# Editing a minibinder against a Roseobacteraceae phosphoglycerate mutase-like protein

Target sequence: MSALIFITHPEVKVDAARPVTDWELSETGCARAERFARSTLLANVTSIWASEERKAQQTADYIARQTGVPLQTDSNLGENDRTATGFLPPPEFEAAADEFFSKPDTAFRGWETARAAQGRIENAVRGIAAHHETGDLAIVSHGAVGTLLYCAFTGLPINRAYDQPSQGHYWTADLSDLKPRHHWILI

Starting binder: MSDFEFTEEQKKRYLSLILSNPDDAEELFFDALKKEGIDPDSEAVIIFAHEAFRLLRMLRYSYK

Predicted complex (target, then binder):
């Protein structure tokens, strides 16, 4: 059964002086992405899509180079828009993320709402999947939207408990019905 | 719906495993669940893992 493989980027170099969308994979993140690209999980991939964010494109580039499959991009695969606050230190970010997931119809300090982000990622992924023909489809995106999509495709309410434990995970779904086969697995 | 719940002894053991092995915590935790026949996709595991790894991230931040 052909699969959707939804992948999040691994560790990044945090740079509070730069926009989050420009952050690059750390040395560790690059090593993990390169190792994951050689996984037999990706052996039947025939289409690769990534968000337009730098770290996602870097992750997808390892997969594209390994598989020989061209990389395509879609800005609607981007993370929830948090530009209204800029960089938040980890304790403050954890509190903000809790608010974002717990109140999905309310804009936390000008962020894209969880409901809006869920609709955006769902529409983007369904659109890509609808035009996908044969083989497995790899999508490289981000943790928050990936968790929101998992909730939508599984039929669960939006809840941060379903978030990935750390950066760099995947879940797979059958392309026939987009039902996830499992929760986040480490790349 | 699964009714699986961790015992208090399991919670202490798994949390200790995670916090004592910060660089390998996730792999060791899910490997241990597999060996004990615990479904990693059960709601109890999902909730426990979320809270445990949140704690680990906060502790690692405090020591940087």
């Amino acid at each position: 059964m052909s699969a959707l493989i939804f992948i999040t980027h691994p560790e990044v170099k945090v740079d509070a002086a730069r926009p989050v969308t420009d952050w690059e994979l750390s040395e560790t993140g690059c090593a993990r992405a390169e190792r994951f690209a050689r996984s037999t999980l990706l052996a039947n991939v025939t289409s690769i899509w990534a968000s337009e964010e730098r770290k996602a494109q870097q992750t997808a580039d390892y997969i594209a180079r390994q598989t020989g499959v061209p990389l395509q991009t879609d800005s609607n695969l981007g993370e929830n828009d948090r530009t209204a606050t800029g960089f938040l230190p980890p304790p403050e970010f954890e509190a903000a993320a809790d608010e974002f997931f717990s109140k999905p119809d309310t804009a936390f300090r000008g962020w894209e709402t969880a409901r809006a982000a869920q609709g955006r990622i769902e529409n983007a992924v369904r659109g890509i999947a609808a035009h996908h023909e044969t083989g497995d489809l790899a999508i490289v995106s981000h943790g928050a939207v990936g968790t929101l999509l998992y909730c939508a495709f599984t039929g669960l309410p939006i809840n941060r408990a379903y978030d990935q434990p750390s950066q760099g995970h995947y879940w797979t779904a059958d392309l026939s019905d987009l039902k996830p086969r499992h929760h986040w697995i480490l790349i | 719906m699964s009714d699986f719940e961790f015992t208090e002894e399991q919670k202490k053991r798994y949390l200790s495993l995670i916090l004592s092995n910060p660089d390998d915590a996730e792999e060791l935790f899910f490997d241990a669940l597999k060996k004990e026949g615990i479904d990693p996709d059960s709601e109890a595991v999902i909730i426990f893992a979320h809270e445990a790894f949140r704690l680990l991230r906060m502790l690692r931040y405090s020591y940087k």

All structures and binding outcomes here are computed, not measured.

## Round 1: I47->F

Problem: Binder I47, in helix 3, has no steady contact with the target. Might the I47->F variant be expected to bind more poorly?

Solution: No; it should bind better, and it becomes the current lead. F47 packs against target A161 and Y162, and binder E43 gains a hydrogen bond to Y162. The larger ring probably reaches a surface that isoleucine cannot.

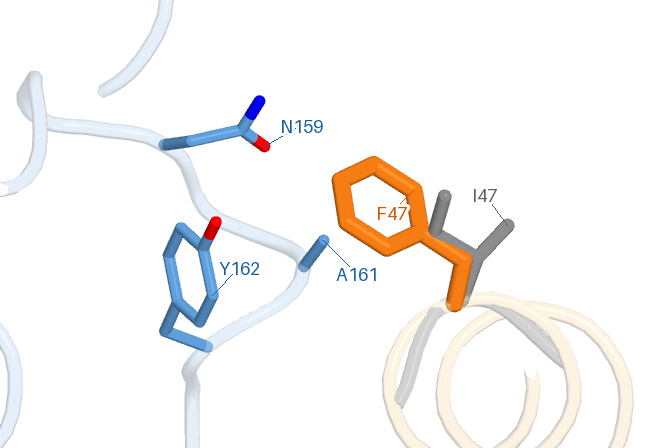
I47->F beside target N159, A161 and Y162, with the old side chain gray, the new one orange and target residues blue. Here and below, any dashes link polar atoms that lie close in one sampled model; the text goes by what most predictions agree on, which may be fewer bonds.

## Round 2: E26->V + R54->K + Y61->G + S62->E

Problem: Binder E26, in helix 2, hydrogen-bonds to target S166 and H169 and packs against P165, H169 and L186. R54 forms salt bridges with target E94 and D98. In the tail, Y61 contacts target P90, P91 and E94, while S62 is free. Do these edits damage the interface?

Solution: Yes, binding likely suffers badly, and the edits are dropped. No reliable bound structure emerges. Valine cannot make E26's hydrogen bonds, which is one possible cause.

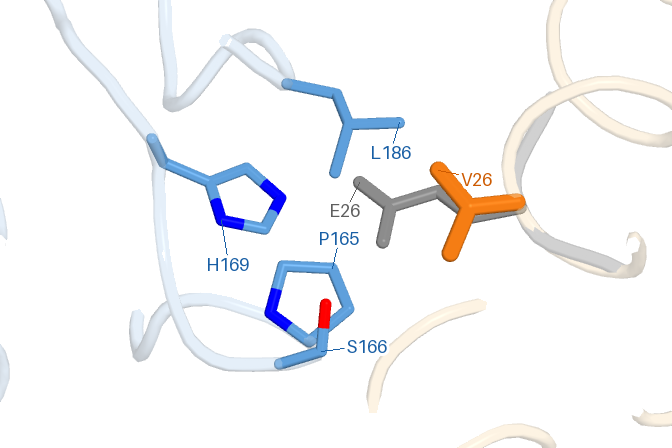
E26->V, overlaid on the earlier pose, near target P165, S166, H169 and L186.

## Round 3: D41->E + I46->L + M58->E

Problem: Binder loop residue D41 rests on target H182 and hydrogen-bonds to the H183 backbone. In helix 3, I46 packs against target Y162 and H183, and M58 against P91 and E94. True or false: these edits would cost the binder some binding.

Solution: True, a large loss is predicted, so the current lead stands. The variant's placement is uncertain. E58 may be repelled by target E94, though either conservative edit could also spoil a close fit.

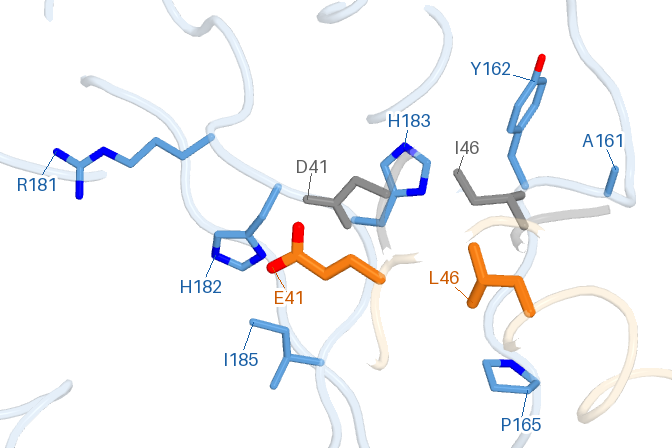
I46->L and D41->E near target Y162, H182 and H183.

## Round 4: E26->A + E43->Y + F53->D

Problem: Binder E26 hydrogen-bonds to target S166 and H169, E43 does so to Y162, and F53 packs against P165. Is this variant expected to keep, gain or lose binding?

Solution: It is likely to lose a great deal, and is discarded. With no dependable pose, the cause is an inference: alanine cannot hydrogen-bond through its side chain, and aspartate is a poor partner for a nonpolar proline ring.

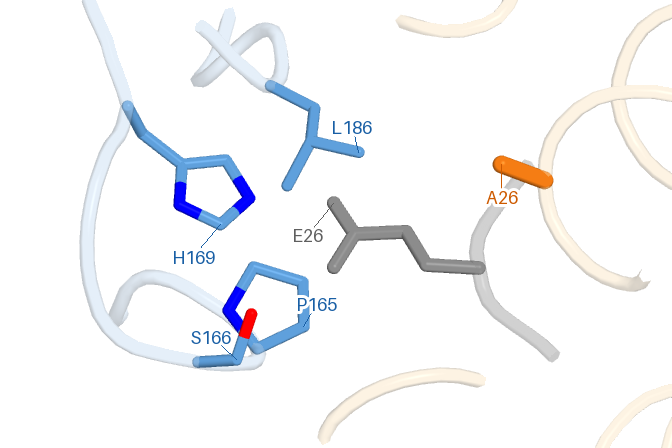
E26->A, overlaid on the earlier pose, near target S166 and H169.

## Round 5: E26->K + F47->L + R57->A + M58->F

Problem: Binder E26 engages target S166 and H169, F47 covers A161 and Y162, and M58 touches P91 and E94. Binder R57 forms a salt bridge with target E94 and a hydrogen bond to the P165 backbone. Might this variant bind more poorly?

Solution: Yes, far poorer binding is expected, and the current lead stays. No convincing complex is predicted. Reversing the charge at 26 and removing R57's polar group are both plausible causes.

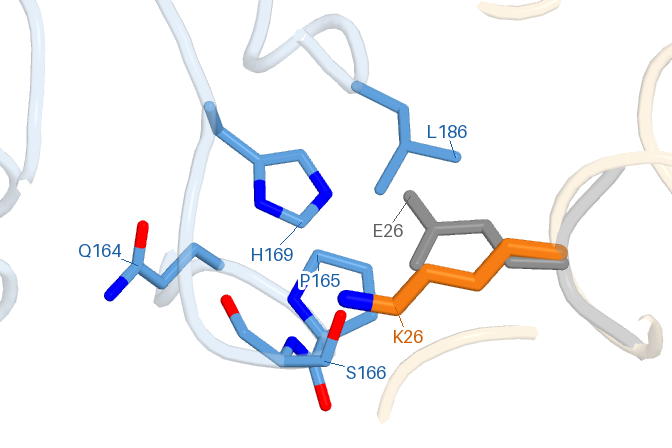
E26->K, overlaid on the earlier pose, near target Q164, S166 and H169.

## Round 6: E26->Q + E27->V + F53->M

Problem: Binder E26 hydrogen-bonds to target S166 and H169, its neighbor E27 lies against L186, and F53 sits on P165. Can you tell whether these edits harm the interface?

Solution: Binding likely suffers severely, so none is kept. The variant finds no well-defined pose. Glutamine keeps glutamate's shape without its charge, hinting that the charge matters, but the other edits could equally be responsible.

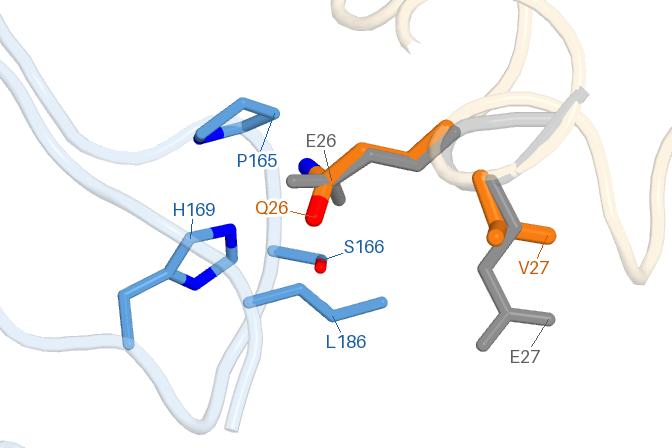
E26->Q and E27->V, overlaid on the earlier pose, near target S166, H169 and L186.

## Round 7: E26->L + D41->H + F53->E + R54->Y

Problem: Binder E26 contacts target S166 and H169, D41 contacts H182 and H183, F53 covers P165, and R54 pairs with E94 and D98. True or false: these edits would weaken binding.

Solution: True, much weaker binding is predicted, and the variant is set aside. Its position on the target is unresolved. Putting a nonpolar group at a hydrogen-bonding site and a charge against proline probably suits neither patch.

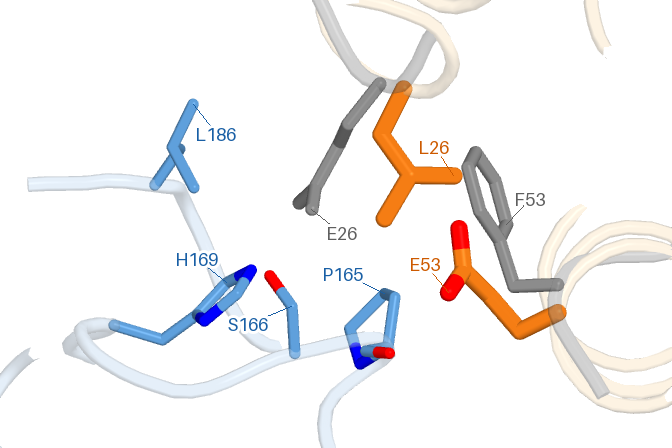
E26->L and F53->E, overlaid on the earlier pose, near target P165, S166 and H169.

## Round 8: R54->K + Y61->G + K64->S

Problem: Binder R54 pairs with target E94 and D98 but lies near the like-charged R160. Y61 packs against target P90 and P91 and hydrogen-bonds to E94, while the terminal K64 has no lasting contact. Should this variant keep, gain or lose binding?

Solution: It is likely to gain binding, and becomes the current lead. K54 retains the salt bridge to target D98, G61 only grazes P90, and S64 hydrogen-bonds to D163. Binder Y63 now packs against target V14 and P90 and hydrogen-bonds to the L88 backbone. Glycine's flexibility may let the tail settle differently, although no edit is tested alone. Since R54->K and Y61->G are tolerated here, suspicion in round 2 shifts to E26->V or S62->E.

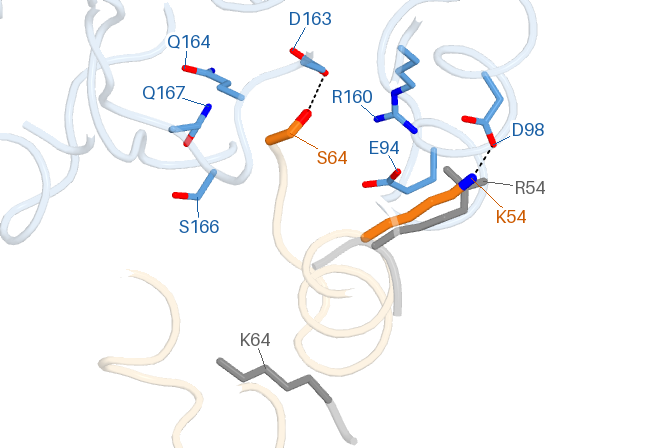
R54->K and K64->S near target E94, D98, R160 and D163.

## Round 9: D41->G + F47->Y + F53->Y + Y63->L

Problem: Binder D41 contacts target H182 and H183, F47 covers A161 and Y162, and F53 covers P165. Y63 lies against target V14, P90 and F93 and hydrogen-bonds to the L88 backbone. Might this variant be expected to bind less well?

Solution: Yes, a steep decline is expected, so the current lead remains. No trustworthy pose results. Leucine lacks Y63's ring and hydroxyl, and the new hydroxyls at 47 and 53 may fit poorly against nonpolar surfaces.

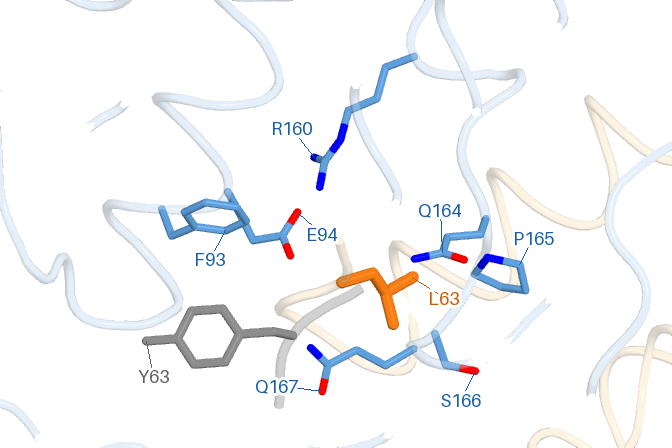
Y63->L with target F93, E94, S166 and Q167.

## Round 10: E26->A + E27->K + I46->V + F47->M

Problem: Binder E26 hydrogen-bonds to target S166 and H169, while E27 now has no stable partner. I46 and F47 pack around target Y162. Would these edits damage the interface?

Solution: Yes, binding likely suffers heavily, and they are not carried forward. The complex cannot be modelled with confidence. Besides removing E26's carboxylate, the edits may thin the packing around target Y162.

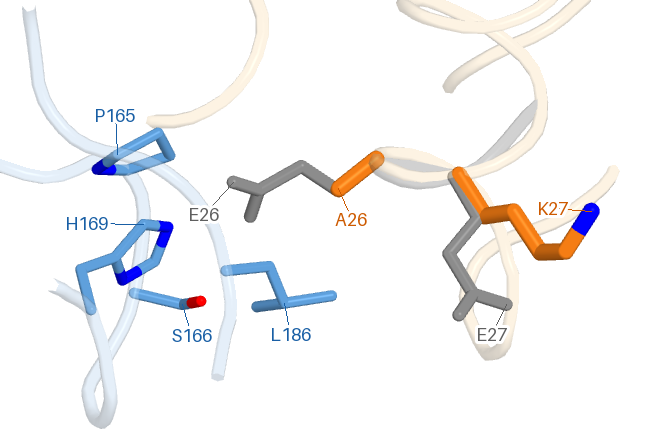
E26->A and E27->K, overlaid on the earlier pose, near target S166, H169 and L186.

## Round 11: F30->Y + K35->E + S62->N

Problem: Binder F30 and K35, in helix 2, make no steady target contact, and S62 only brushes target P90 and E94. True or false: these edits would cost some binding.

Solution: True, a loss is predicted, and the current lead stays. None of the new side chains holds onto the target, and binder Y63 loses its hydrogen bond to target L88 and its packing on F93. The tail may have shifted, but the contacts do not reveal which edit is responsible.

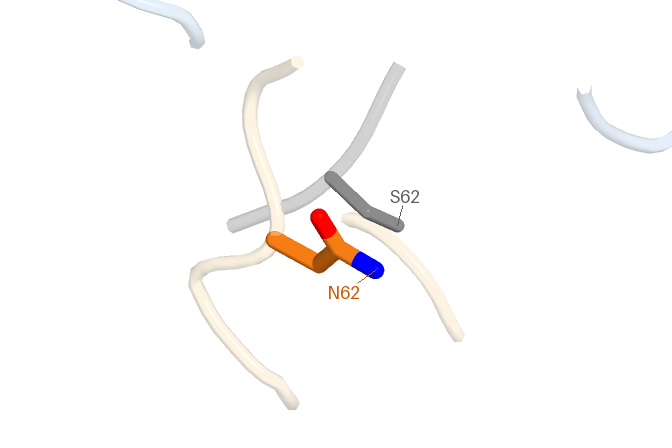
S62->N, with no target residue near enough to draw.

## Round 12: E27->R

Problem: Binder E27 has no persistent target contact. Is the E27->R variant expected to keep, gain or lose binding?

Solution: It is likely to keep it, which leaves the current lead unchanged. R27 finds no partner either, probably explaining why the charge reversal matters so little.

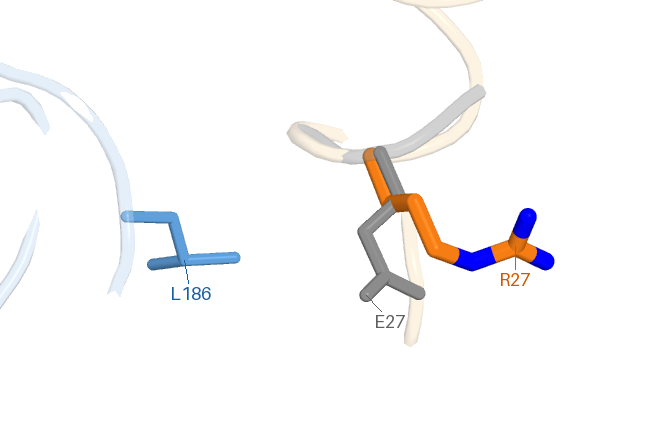
E27->R near target L186.

## Round 13: I46->L + H50->W + R57->Y + Y63->F

Problem: Binder I46 packs against target Y162 and H183. H50 rests on target R160 and A161 and hydrogen-bonds to the R160 backbone. R57 pairs with target E94, and Y63 hydrogen-bonds to the L88 backbone. Might this variant bind more poorly?

Solution: Yes, it should bind far more poorly, and is dropped. No credible pose is found. Tryptophan may be too bulky at 50, while R57's charge and Y63's hydroxyl both disappear.

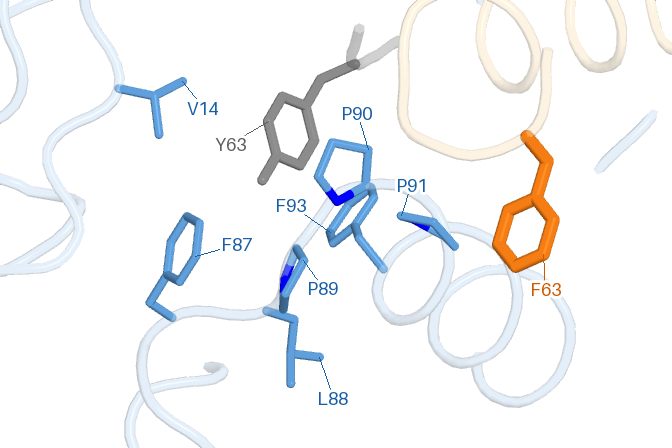
Y63->F, overlaid on the earlier pose, near target V14, L88, P90 and F93.

## Round 14: K12->E + E26->I + M58->E

Problem: Binder K12, in helix 1, has no steady target contact. E26 hydrogen-bonds to target S166 and H169, and M58 lightly touches E94. Do these edits hurt the interface?

Solution: Yes, binding likely falls sharply, and the current lead holds. The binding mode is undetermined. Isoleucine cannot replace E26's hydrogen bonds, and E58 again risks repulsion from target E94.

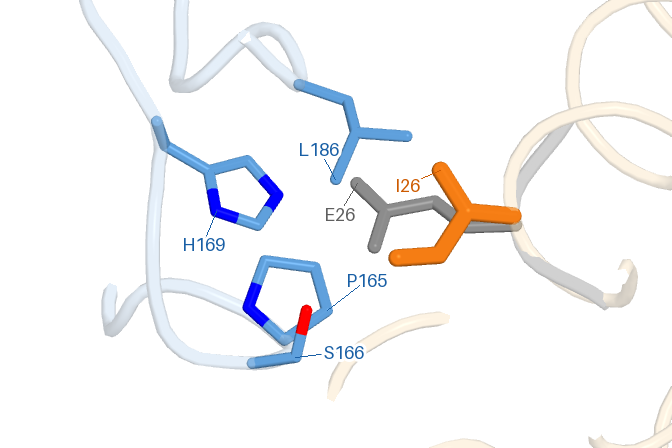
E26->I, overlaid on the earlier pose, near target P165, S166 and H169.

## Round 15: E26->D + K54->M + R57->H

Problem: Binder E26 reaches target S166 and H169, while K54 and R57 form salt bridges with target D98 and E94, respectively. True or false: these edits would reduce binding.

Solution: True, a major loss is predicted, and they are discarded. No reliable pose emerges. Aspartate keeps the charge but may be too short, and neither methionine nor a mostly neutral histidine is likely to sustain a salt bridge.

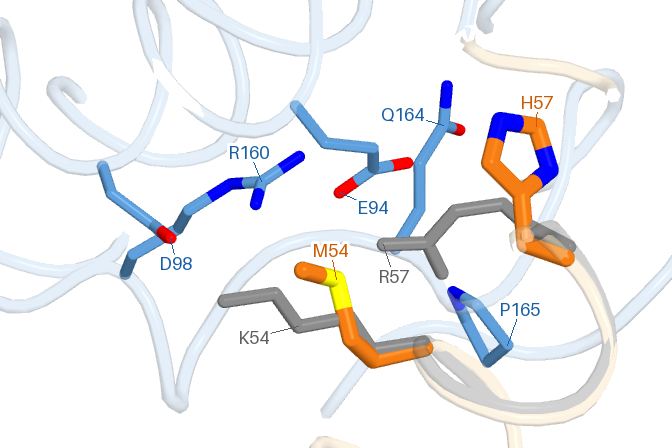
R57->H and K54->M, overlaid on the earlier pose, near target E94, D98 and R160.

## Round 16: E27->R + D41->N + A49->V + S62->N

Problem: Binder E27 and A49 have no steady target contact. D41 rests on target H182 and hydrogen-bonds to the H183 backbone, and S62 skims P90 and E94. Will this variant likely keep, gain or lose binding?

Solution: It is likely to gain binding, and becomes the current lead. V49 packs against target P165. N62 hydrogen-bonds to the backbone of target Q164 and Q167 and rests on S166. N41 preserves D41's contacts, and R27 remains free. Binder R57 and M58 add packing on target E94, while K54 loses its D98 salt bridge and E26 its contact with P165.

V49 and N62 plausibly contribute, but neither is isolated. N62 makes no such contacts in round 11, so its value probably depends on the accompanying edits.

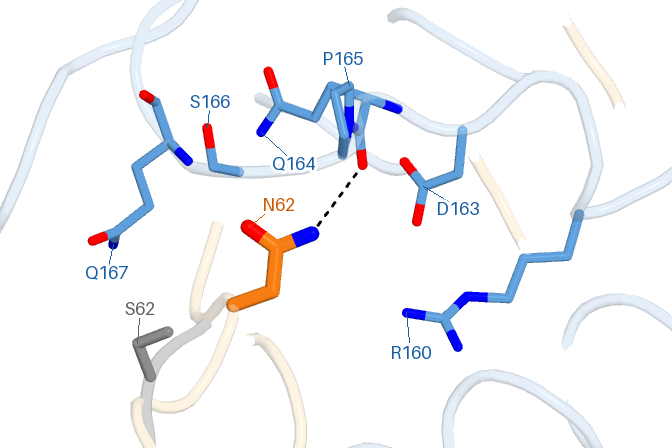
S62->N, with the old binder overlaid on the new pose, near target Q164, S166 and Q167.

## Round 17: E51->K

Problem: Binder E51, in helix 3, has no regular target contact. Might the E51->K variant be expected to bind more poorly?

Solution: No; binding should be similar, and the edit is not adopted. K51 also stays clear of the target, so its charge probably matters little.

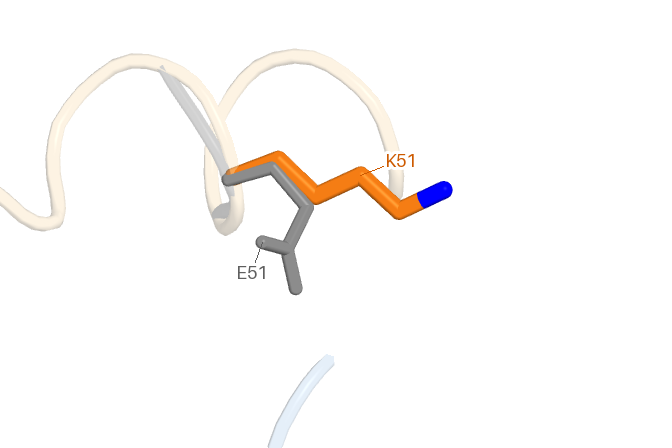
E51->K, with no target residue close enough to draw.

## The final design

The best design comes from round 16 and is predicted to bind far better than the start, with a confidently modelled interface. It carries E27->R + D41->N + I47->F + A49->V + R54->K + Y61->G + S62->N + K64->S.

Final binder: MSDFEFTEEQKKRYLSLILSNPDDAERLFFDALKKEGIDPNSEAVIFFVHEAFKLLRMLRGNYS

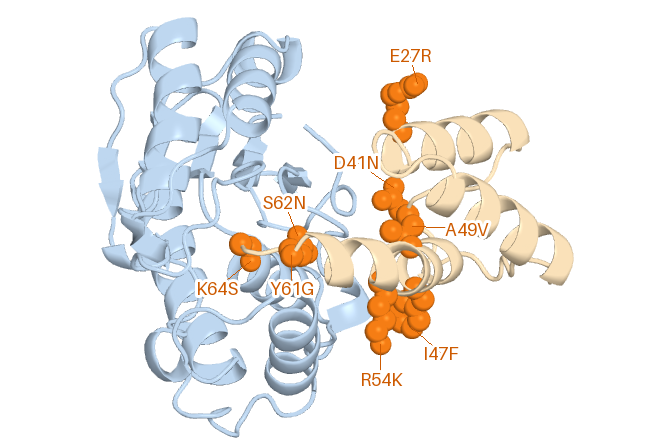
The whole final complex, with the target pale blue, the binder pale orange and side chains that differ from the start as orange spheres.

## What this target wants

Along binder helix 3, the predictions favor nonpolar packing: I46 and F47 around target Y162, and V49 and F53 on P165. Polar contacts flank these. Binder N41, E43 and H50 hydrogen-bond to target H183, Y162 and R160, respectively, and the positive R57 pairs with target E94.

At binder position 26 they favor glutamate, facing target S166 and H169. Every variant replacing it fares far worse, though always with other edits present.

In the tail they favor glycine at 61, compact polar residues at 62 and 64, and tyrosine at 63. Y63 finally packs among target V14, W23, F87, P90 and F93 and hydrogen-bonds to the L88 backbone, while S64 reaches target E79, R82, G143 and A144.

On the evidence of combined edits, the predictions argue against replacing binder E26, F53, R57 or Y63, and against an acid at 58 beside target E94. Charge reversals at 27 and 51 make little predicted difference.